User: The target is an acetyltransferase from Pseudomonadota.

Target sequence: MHLAVIRREDSALLGEVLLKMASKDALQAEIGYIFSPDFSGEGYATEAVRMMLDIGFSEYGFHRIFARLDPLNKGSVGVVERLRFRREAHLLQNDRFNGVWGDEFIYALLKSEWEERALSTSS

Starting binder: SGGEMVTIPFSDLLDILRPGLKEAIEAGLTEEDFEKLKKLFKKAEKLSDILQSDEAQAKLSKKEIEQVKSEAIKAMNDINKIYMKYVN

Modelled complex:
């Protein structure tokens, strides 16, 4: 599922969010998101990722949703940390872009953790 | 919720943007801005085709795909910025 995120007020394209099946048998999915820096600091990425988590856990029934992030992208790391994903890995020099080696974070969230938080926020 | 945000399939973005061209032309779109829109639509269409093709993406790294997405988002926002010059 690949969604564009648009602001109602002025039809600005804020970003995109992607949920991709990683394993059908293990009920695993990867979440990805790219948001325009022109709209940073407003919580749009966090809310869009939250919506996609609800879809992934509730409608698709995934057991675990994970993100592969660039540690240097502080905005993207901030999103999953605000949503209380767990950092499960720091992969050293596992990626190369324009001839430069880079690291990767793996963050993950279980369905049970997501549902527990929903119960504690509803009265 | 998300009363201030809406979502649509990413593949539908260009189809939603195209009708605005007719409206801008009727509102007095300059020849300069028309040429800018043509270039922006060509760029956005090319980038969107890459993002909808598993074959094209298989030739790209994760970072290259993220760059294509960022460039597509910028091009589509630049189209909207031009349209907003002709909306009142």

Reply: All structures and binding effects discussed here are predicted by computer, not measured in a laboratory.

User: The first mutant changes the binder's serine 61 to threonine and methionine 84 to glutamine. Ser61 grazes the target's Phe97, and Met84 has no steady contact. Is binding better afterward?

Reply: Not better; it is predicted to be unchanged. Thr61 has no steady partner and Gln84 only brushes target Asp10, so both seem peripheral. The starting design remains the incumbent, the best so far, on which each mutant is built.

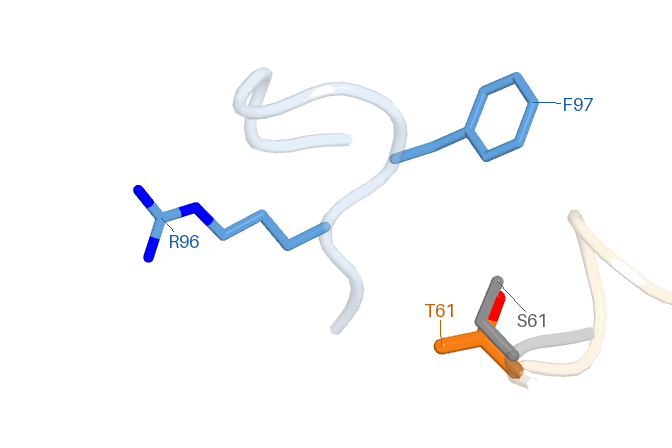
Serine 61 to threonine near target Arg96 and Phe97, with the old side chain gray, the new one orange and target residues blue. The close-ups each come from a single predicted structure, whose polar contacts are dashed; the description keeps to bonds found in a majority of the models.

User: Take lysine 62 to valine and isoleucine 73 to valine. Lys62 packs against target Arg68 and hydrogen-bonds to its backbone; Ile73 rests on target Leu13, Gly15 and Ile34. Does this weaken the interaction?

Reply: Yes, severely, in the prediction. No reliable bound arrangement emerges. Shortening Ile73 may loosen a hydrophobic patch, though the replacements cannot be judged separately.

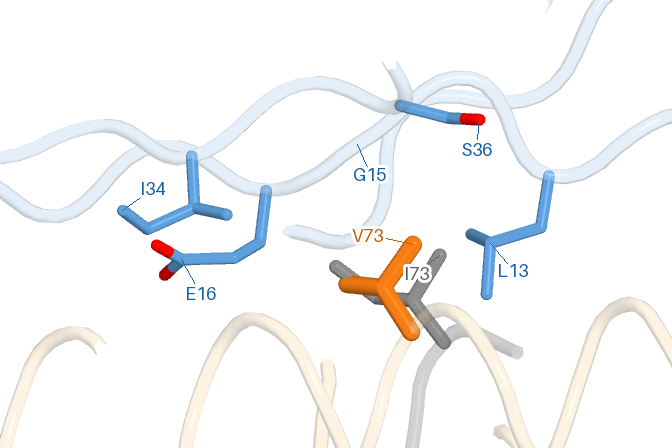
Isoleucine 73 to valine, with target Leu13, Gly15 and Ile34.

User: How do asparagine 77 to valine and lysine 81 to histidine change affinity? Asn77 lies against target Leu13 and hydrogen-bonds to its backbone, while Lys81 skims target Asp38.

Reply: They probably lower it greatly, and the modelled placement becomes uncertain. Valine's side chain cannot form hydrogen bonds, which may be part of the cause.

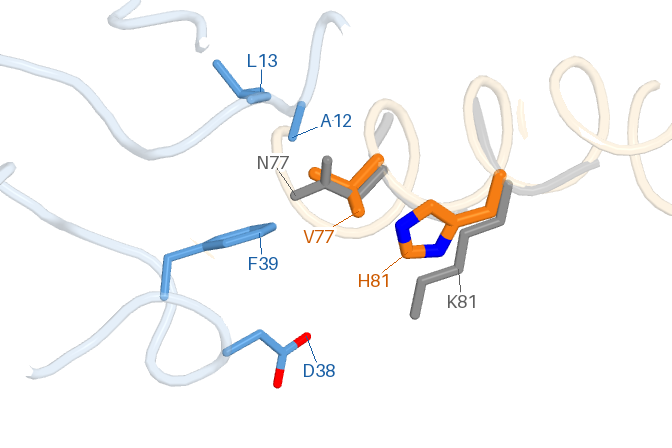
Asparagine 77 to valine and lysine 81 to histidine, with target Leu13 and Asp38.

User: Consider methionine 5 to glutamate, isoleucine 8 to leucine, glutamate 66 to glutamine and lysine 81 to phenylalanine. On the target, Met5 touches Val5, Leu14, Tyr44 and Glu47; Ile8 touches Ile6 and pairs backbones with Ala4; Glu66 meets Ile34; and Lys81 grazes Asp38. Is binding better?

Reply: No, it is predicted to be much worse, with no dependable docking. One suspect is Glu5, which would put a negative charge in a largely hydrophobic site beside target Glu47.

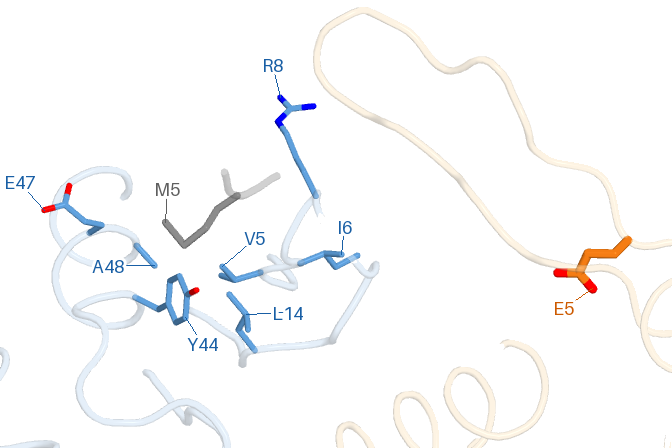
Methionine 5 to glutamate, with target Val5, Leu14, Tyr44 and Glu47.

User: Now isoleucine 8 to valine, lysine 62 to histidine, methionine 76 to histidine and methionine 84 to glutamine. Ile8 meets target Ala4 and Ile6, Lys62 target Arg68, and Met76 target Leu13; Met84 has no regular partner. Does the interaction weaken?

Reply: No, the modelled interaction tightens, and this becomes the incumbent. Val8 keeps the backbone pairing but leaves target Ile6. His62 trades its hydrogen bond to target Arg68 for one to Glu104, while His76 stays on target Leu13 and bonds to the Ser11 backbone. These bonds may help, but no replacement earns sole credit. Gln84, barely reaching target Asp10, already appeared in a neutral mutant.

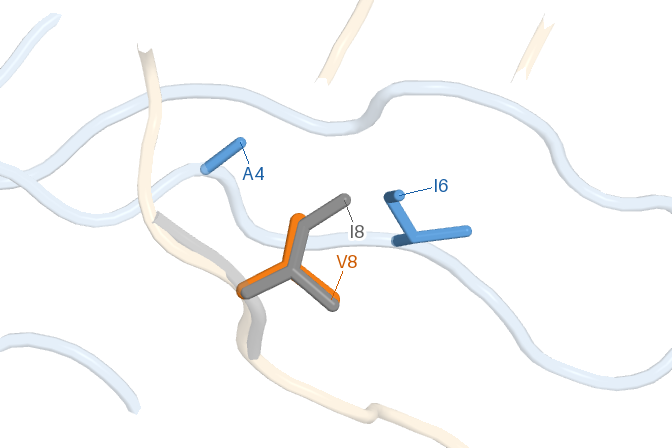
Isoleucine 8 to valine, with target Ala4 and Ile6.

User: What happens to affinity with proline 9 to threonine, glutamate 66 to histidine, serine 70 to alanine and histidine 76 to threonine? Pro9 skims target His2, Leu3 and Ala4. Glu66 and, faintly, Ser70 touch target Ile34, and His76 contacts target Ser11 and Leu13.

Reply: It probably falls sharply; the binder has no convincing modelled position. Threonine may be too short to replace His76, but the other replacements could also matter.

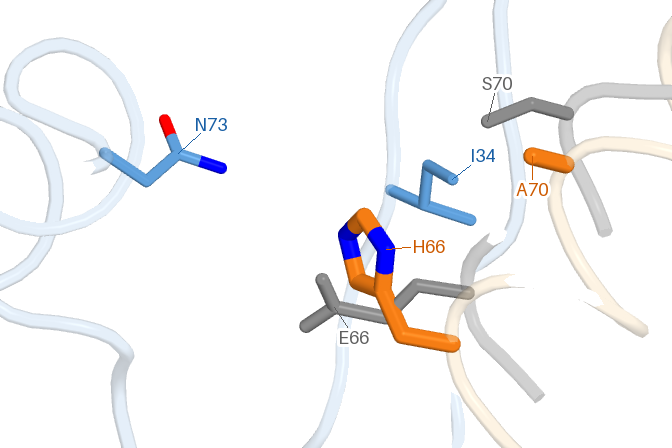
Glutamate 66 to histidine and serine 70 to alanine, with target Ile34 and Asn73.

User: Is binding better after proline 9 to leucine and serine 70 to phenylalanine? Pro9 lightly touches target residues 2 to 4, and Ser70 grazes target Ile34.

Reply: No, it is computed to be worse. Leu9 stays marginal, Phe70 settles on target Ile34, and Gly3's backbone bonds to target Tyr44, but His62 stops packing against target Arg68. These mixed changes offer no clear explanation.

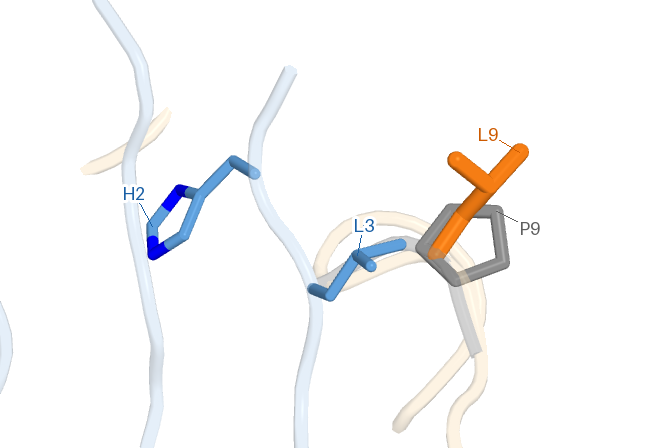
Proline 9 to leucine, with target His2 and Leu3.

User: Do glycine 3 to lysine and asparagine 77 to histidine weaken the interaction? Gly3 brushes target Arg8, and Asn77 bonds to the target's Leu13 backbone.

Reply: Yes, they are predicted to weaken it greatly, leaving no trustworthy complex. Histidine may not reproduce asparagine's bonding geometry, and Lys3 could repel target Arg8.

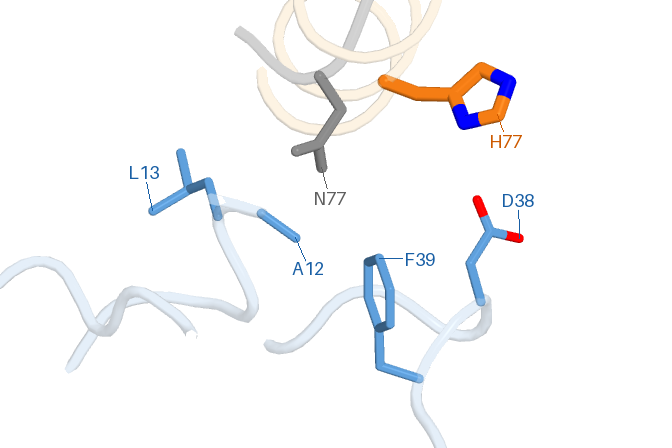
Asparagine 77 to histidine, with target Ala12, Leu13 and Phe39.

User: Try threonine 7 to valine, histidine 62 to asparagine, glutamate 64 to proline and serine 70 to leucine. On the target, Thr7 touches Leu3 and Met51, His62 Arg68 and Glu104, Glu64 Phe97, and Ser70 just reaches Ile34. How does affinity change?

Reply: Probably very little, so the incumbent stays. Val7 and Pro64 keep their partners, Leu70 packs against target Ile34, and Asn62 disengages. Binder residues 57, 59 and 60 gain contacts, including a salt bridge to target Asp95, while Phe10 and Ile73 lose some packing. Gains and losses may cancel.

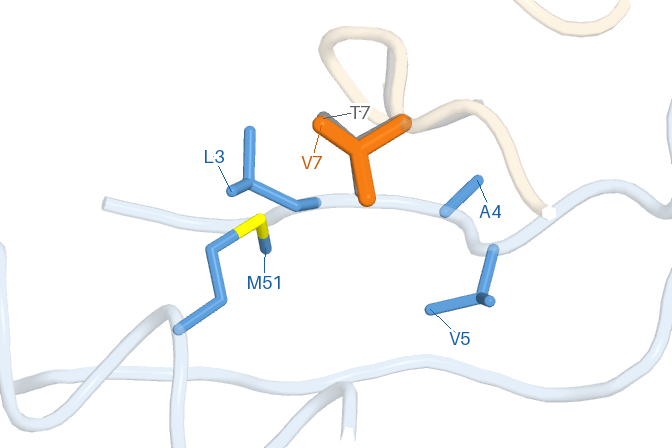
Threonine 7 to valine, with target Leu3 and Met51.

User: Is binding better after isoleucine 16 to serine, lysine 69 to leucine, isoleucine 73 to valine and asparagine 77 to tyrosine? Ile16 grazes target Ile6. Lys69 touches target Ile34 and salt-bridges to Glu16, Ile73 covers target Leu13, Gly15 and Ile34, and Asn77 bonds to target Leu13.

Reply: No, the prediction is far worse. Ser16 loses contact, Leu69 keeps its packing but not the salt bridge, Val73 retains only target Leu13, and Tyr77 merely brushes target Asp38. The combined losses along this helix probably explain the drop.

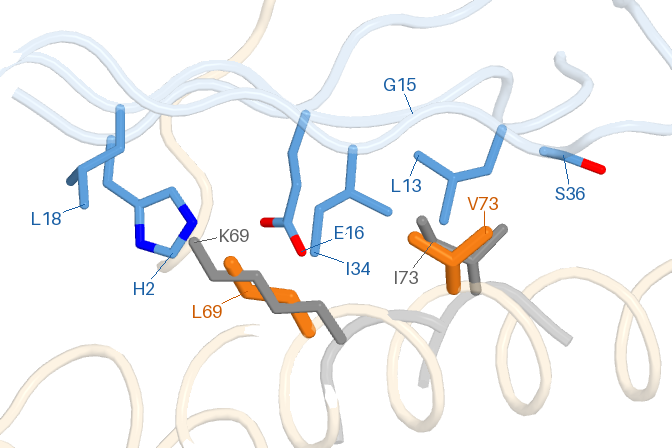
Isoleucine 73 to valine and lysine 69 to leucine, with target Leu13, Glu16 and Ile34.

User: Do leucine 51 to valine and glutamate 66 to glutamine weaken the interaction? Leu51 has no lasting contact, and Glu66 lies on target Ile34.

Reply: No, it is predicted to tighten, making this the incumbent. Val51 skims target His2 and Gln66 stays on target Ile34. Lys63 gains packing with target Asp95, while Phe10 leaves target Ala4. These small shifts do not clearly account for the gain.

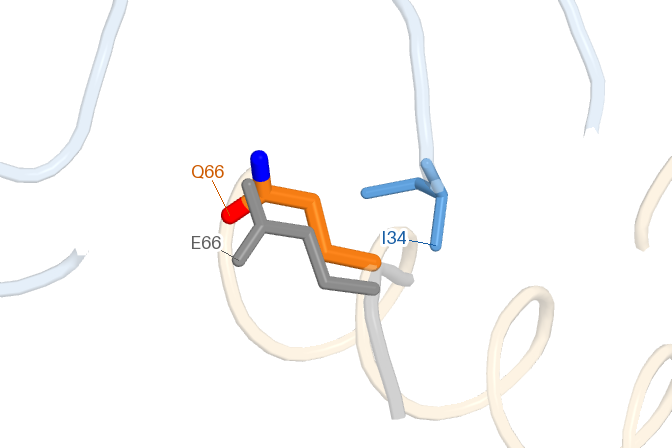
Glutamate 66 to glutamine, with target Ile34.

User: How does affinity respond to methionine 5 to phenylalanine, phenylalanine 10 to isoleucine, lysine 63 to glutamate and glutamine 66 to lysine? On the target, Met5 touches Val5, Tyr44, Glu47 and Ala48; Phe10 His2 and Glu16; Lys63 Asp95 and Phe97; and Gln66 Ile34.

Reply: It probably drops. Lys66 keeps its partner, but Phe5 loses target Tyr44, Ile10 exchanges target Glu16 for Ala4, and Asn80 loses its bond to target Asp10. Glu63 sits near target Asp70 and Asp95, where repulsion is likely.

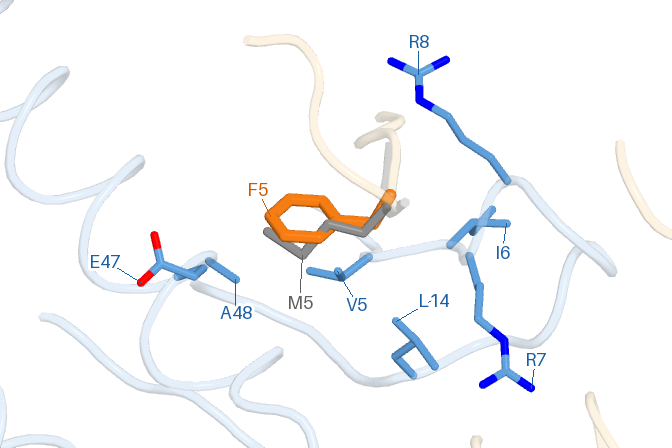
Methionine 5 to phenylalanine, with target Val5, Glu47 and Ala48.

User: Is binding better with phenylalanine 10 to methionine and serine 70 to alanine? Phe10 lies against target His2 and Glu16, and Ser70 skims target Ile34.

Reply: No, it is expected to be worse. Met10 adds contact with target Leu3 and Ala4, Ala70 stays marginal, and Gln66 leaves target Ile34 for the Tyr33 backbone. A flexible chain may fit less well than a rigid ring, despite touching more.

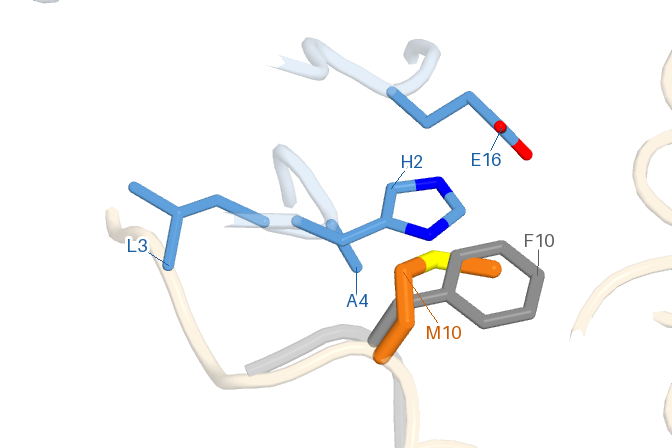
Phenylalanine 10 to methionine, with target His2, Leu3, Ala4 and Glu16.

User: Do threonine 7 to tyrosine and lysine 63 to methionine weaken the interaction? Thr7 touches target Leu3 and Met51, and Lys63 target Asp95 and Phe97.

Reply: No, the computed interaction is essentially unaffected, and the incumbent stands. Tyr7 lies on target Val5, Ala48 and Met51. Met63 keeps lysine's partners, adds target Gly102 and makes a backbone bond with target Asp95. Positive charge at 63 therefore seems dispensable.

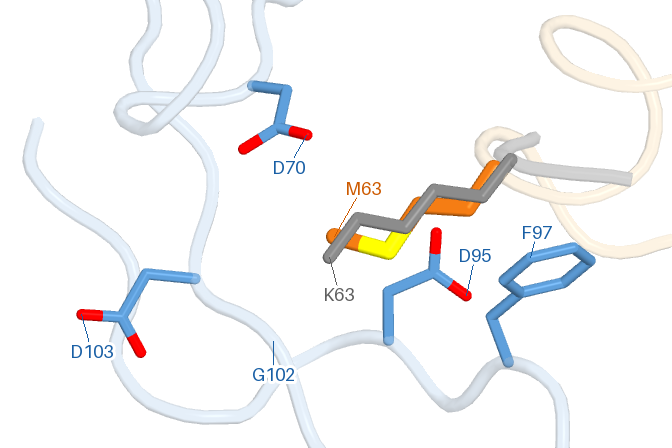
Lysine 63 to methionine, with target Asp95, Phe97 and Gly102.

User: What do glutamate 4 to serine, phenylalanine 10 to leucine, leucine 13 to valine and aspartate 54 to glutamate do to affinity? Glu4 pairs backbones with target Arg8, Phe10 meets target His2 and Glu16, and the binder's Leu13 touches target Ala4 and Leu13. Asp54 has no steady partner.

Reply: They probably lower it. Ser4 and Val13 keep their contacts, and Glu54 finds none. Leu10 swaps target Glu16 for Ala4, and Asn80 loses its bond to target Asp10. New packing elsewhere apparently fails to compensate.

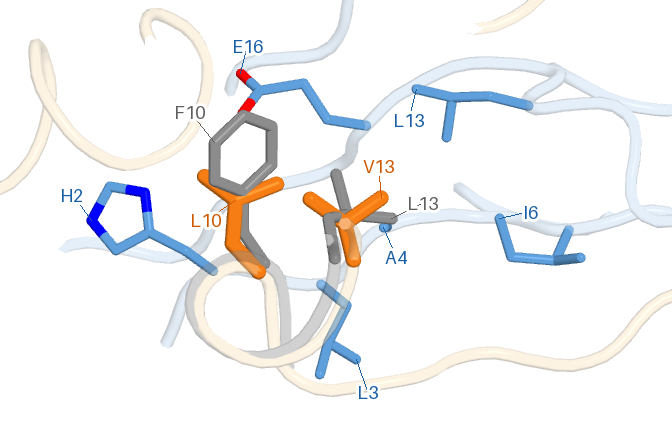
Phenylalanine 10 to leucine and leucine 13 to valine, with target His2, Ala4, Leu13 and Glu16.

User: Is binding better after valine 8 to methionine and phenylalanine 10 to methionine? Val8 pairs backbones with target Ala4, and Phe10 rests on target His2 and Glu16.

Reply: No, it is predicted to be far worse. Both backbone pairings persist, Met8 reaches target Ile6, and Met10 adds target Leu3 and Ala4, so the contacts do not explain it. The earlier Met10 mutant lost less, which suggests that Met8 adds harm, perhaps because methionine favors strands less than valine does.

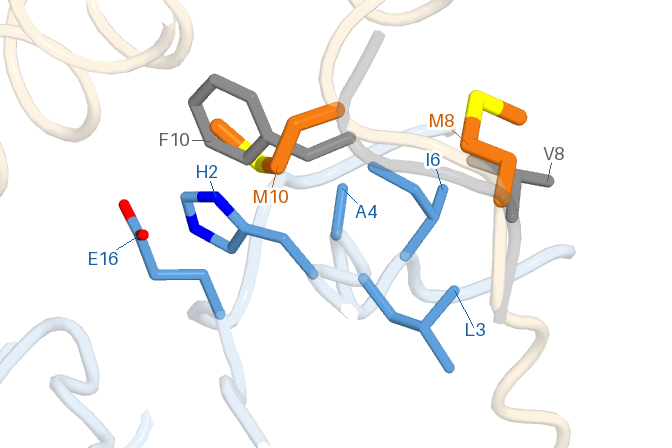
Phenylalanine 10 to methionine and valine 8 to methionine, with target His2, Ala4, Ile6 and Glu16.

User: Which design comes out best?

Reply: The incumbent, which carries Val8, Val51, His62, Gln66, His76 and Gln84. It is predicted to bind far better than the start, with a confidently modelled interface.

Final binder: SGGEMVTVPFSDLLDILRPGLKEAIEAGLTEEDFEKLKKLFKKAEKLSDIVQSDEAQAKLSHKEIQQVKSEAIKAHNDINKIYQKYVN

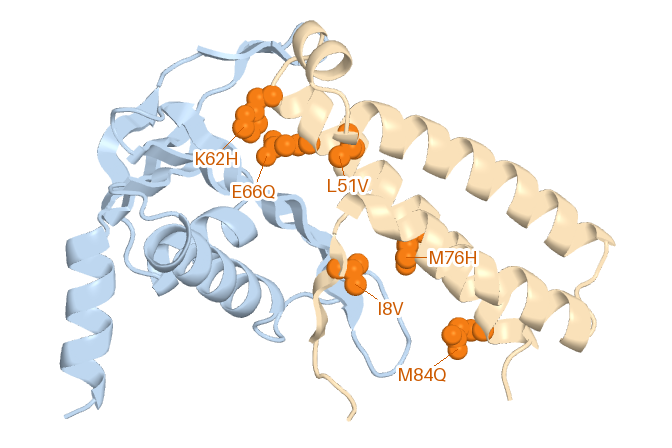
The whole final complex, with the target pale blue, the binder pale orange and side chains that differ from the start as orange spheres.

User: What does this target want from a binder?

Reply: The predictions favor a binder whose residues 4, 6, 8 and 10 pair backbones with target Arg8, Ile6, Ala4 and His2. Along that stretch they favor hydrophobic Met5, a beta-branched residue at 8 and aromatic Phe10; every mutant lacking that ring fares worse.

On the binder's contacting helix, they favor Lys69 for the salt bridge to target Glu16, Ile73 for the patch at target Leu13, Gly15 and Ile34, and Asn77 and Asn80 for hydrogen bonds to the target backbone. His62, Gln66 and His76 accompany the gains, while positions 7, 61, 64 and 84 appear tolerant.

The predictions disfavor negative charge at 5 or 63, shortening Ile73 and replacing Asn77, and extra contacts alone do not ensure improvement. Every mutant combines replacements, so each single-position preference remains an inference.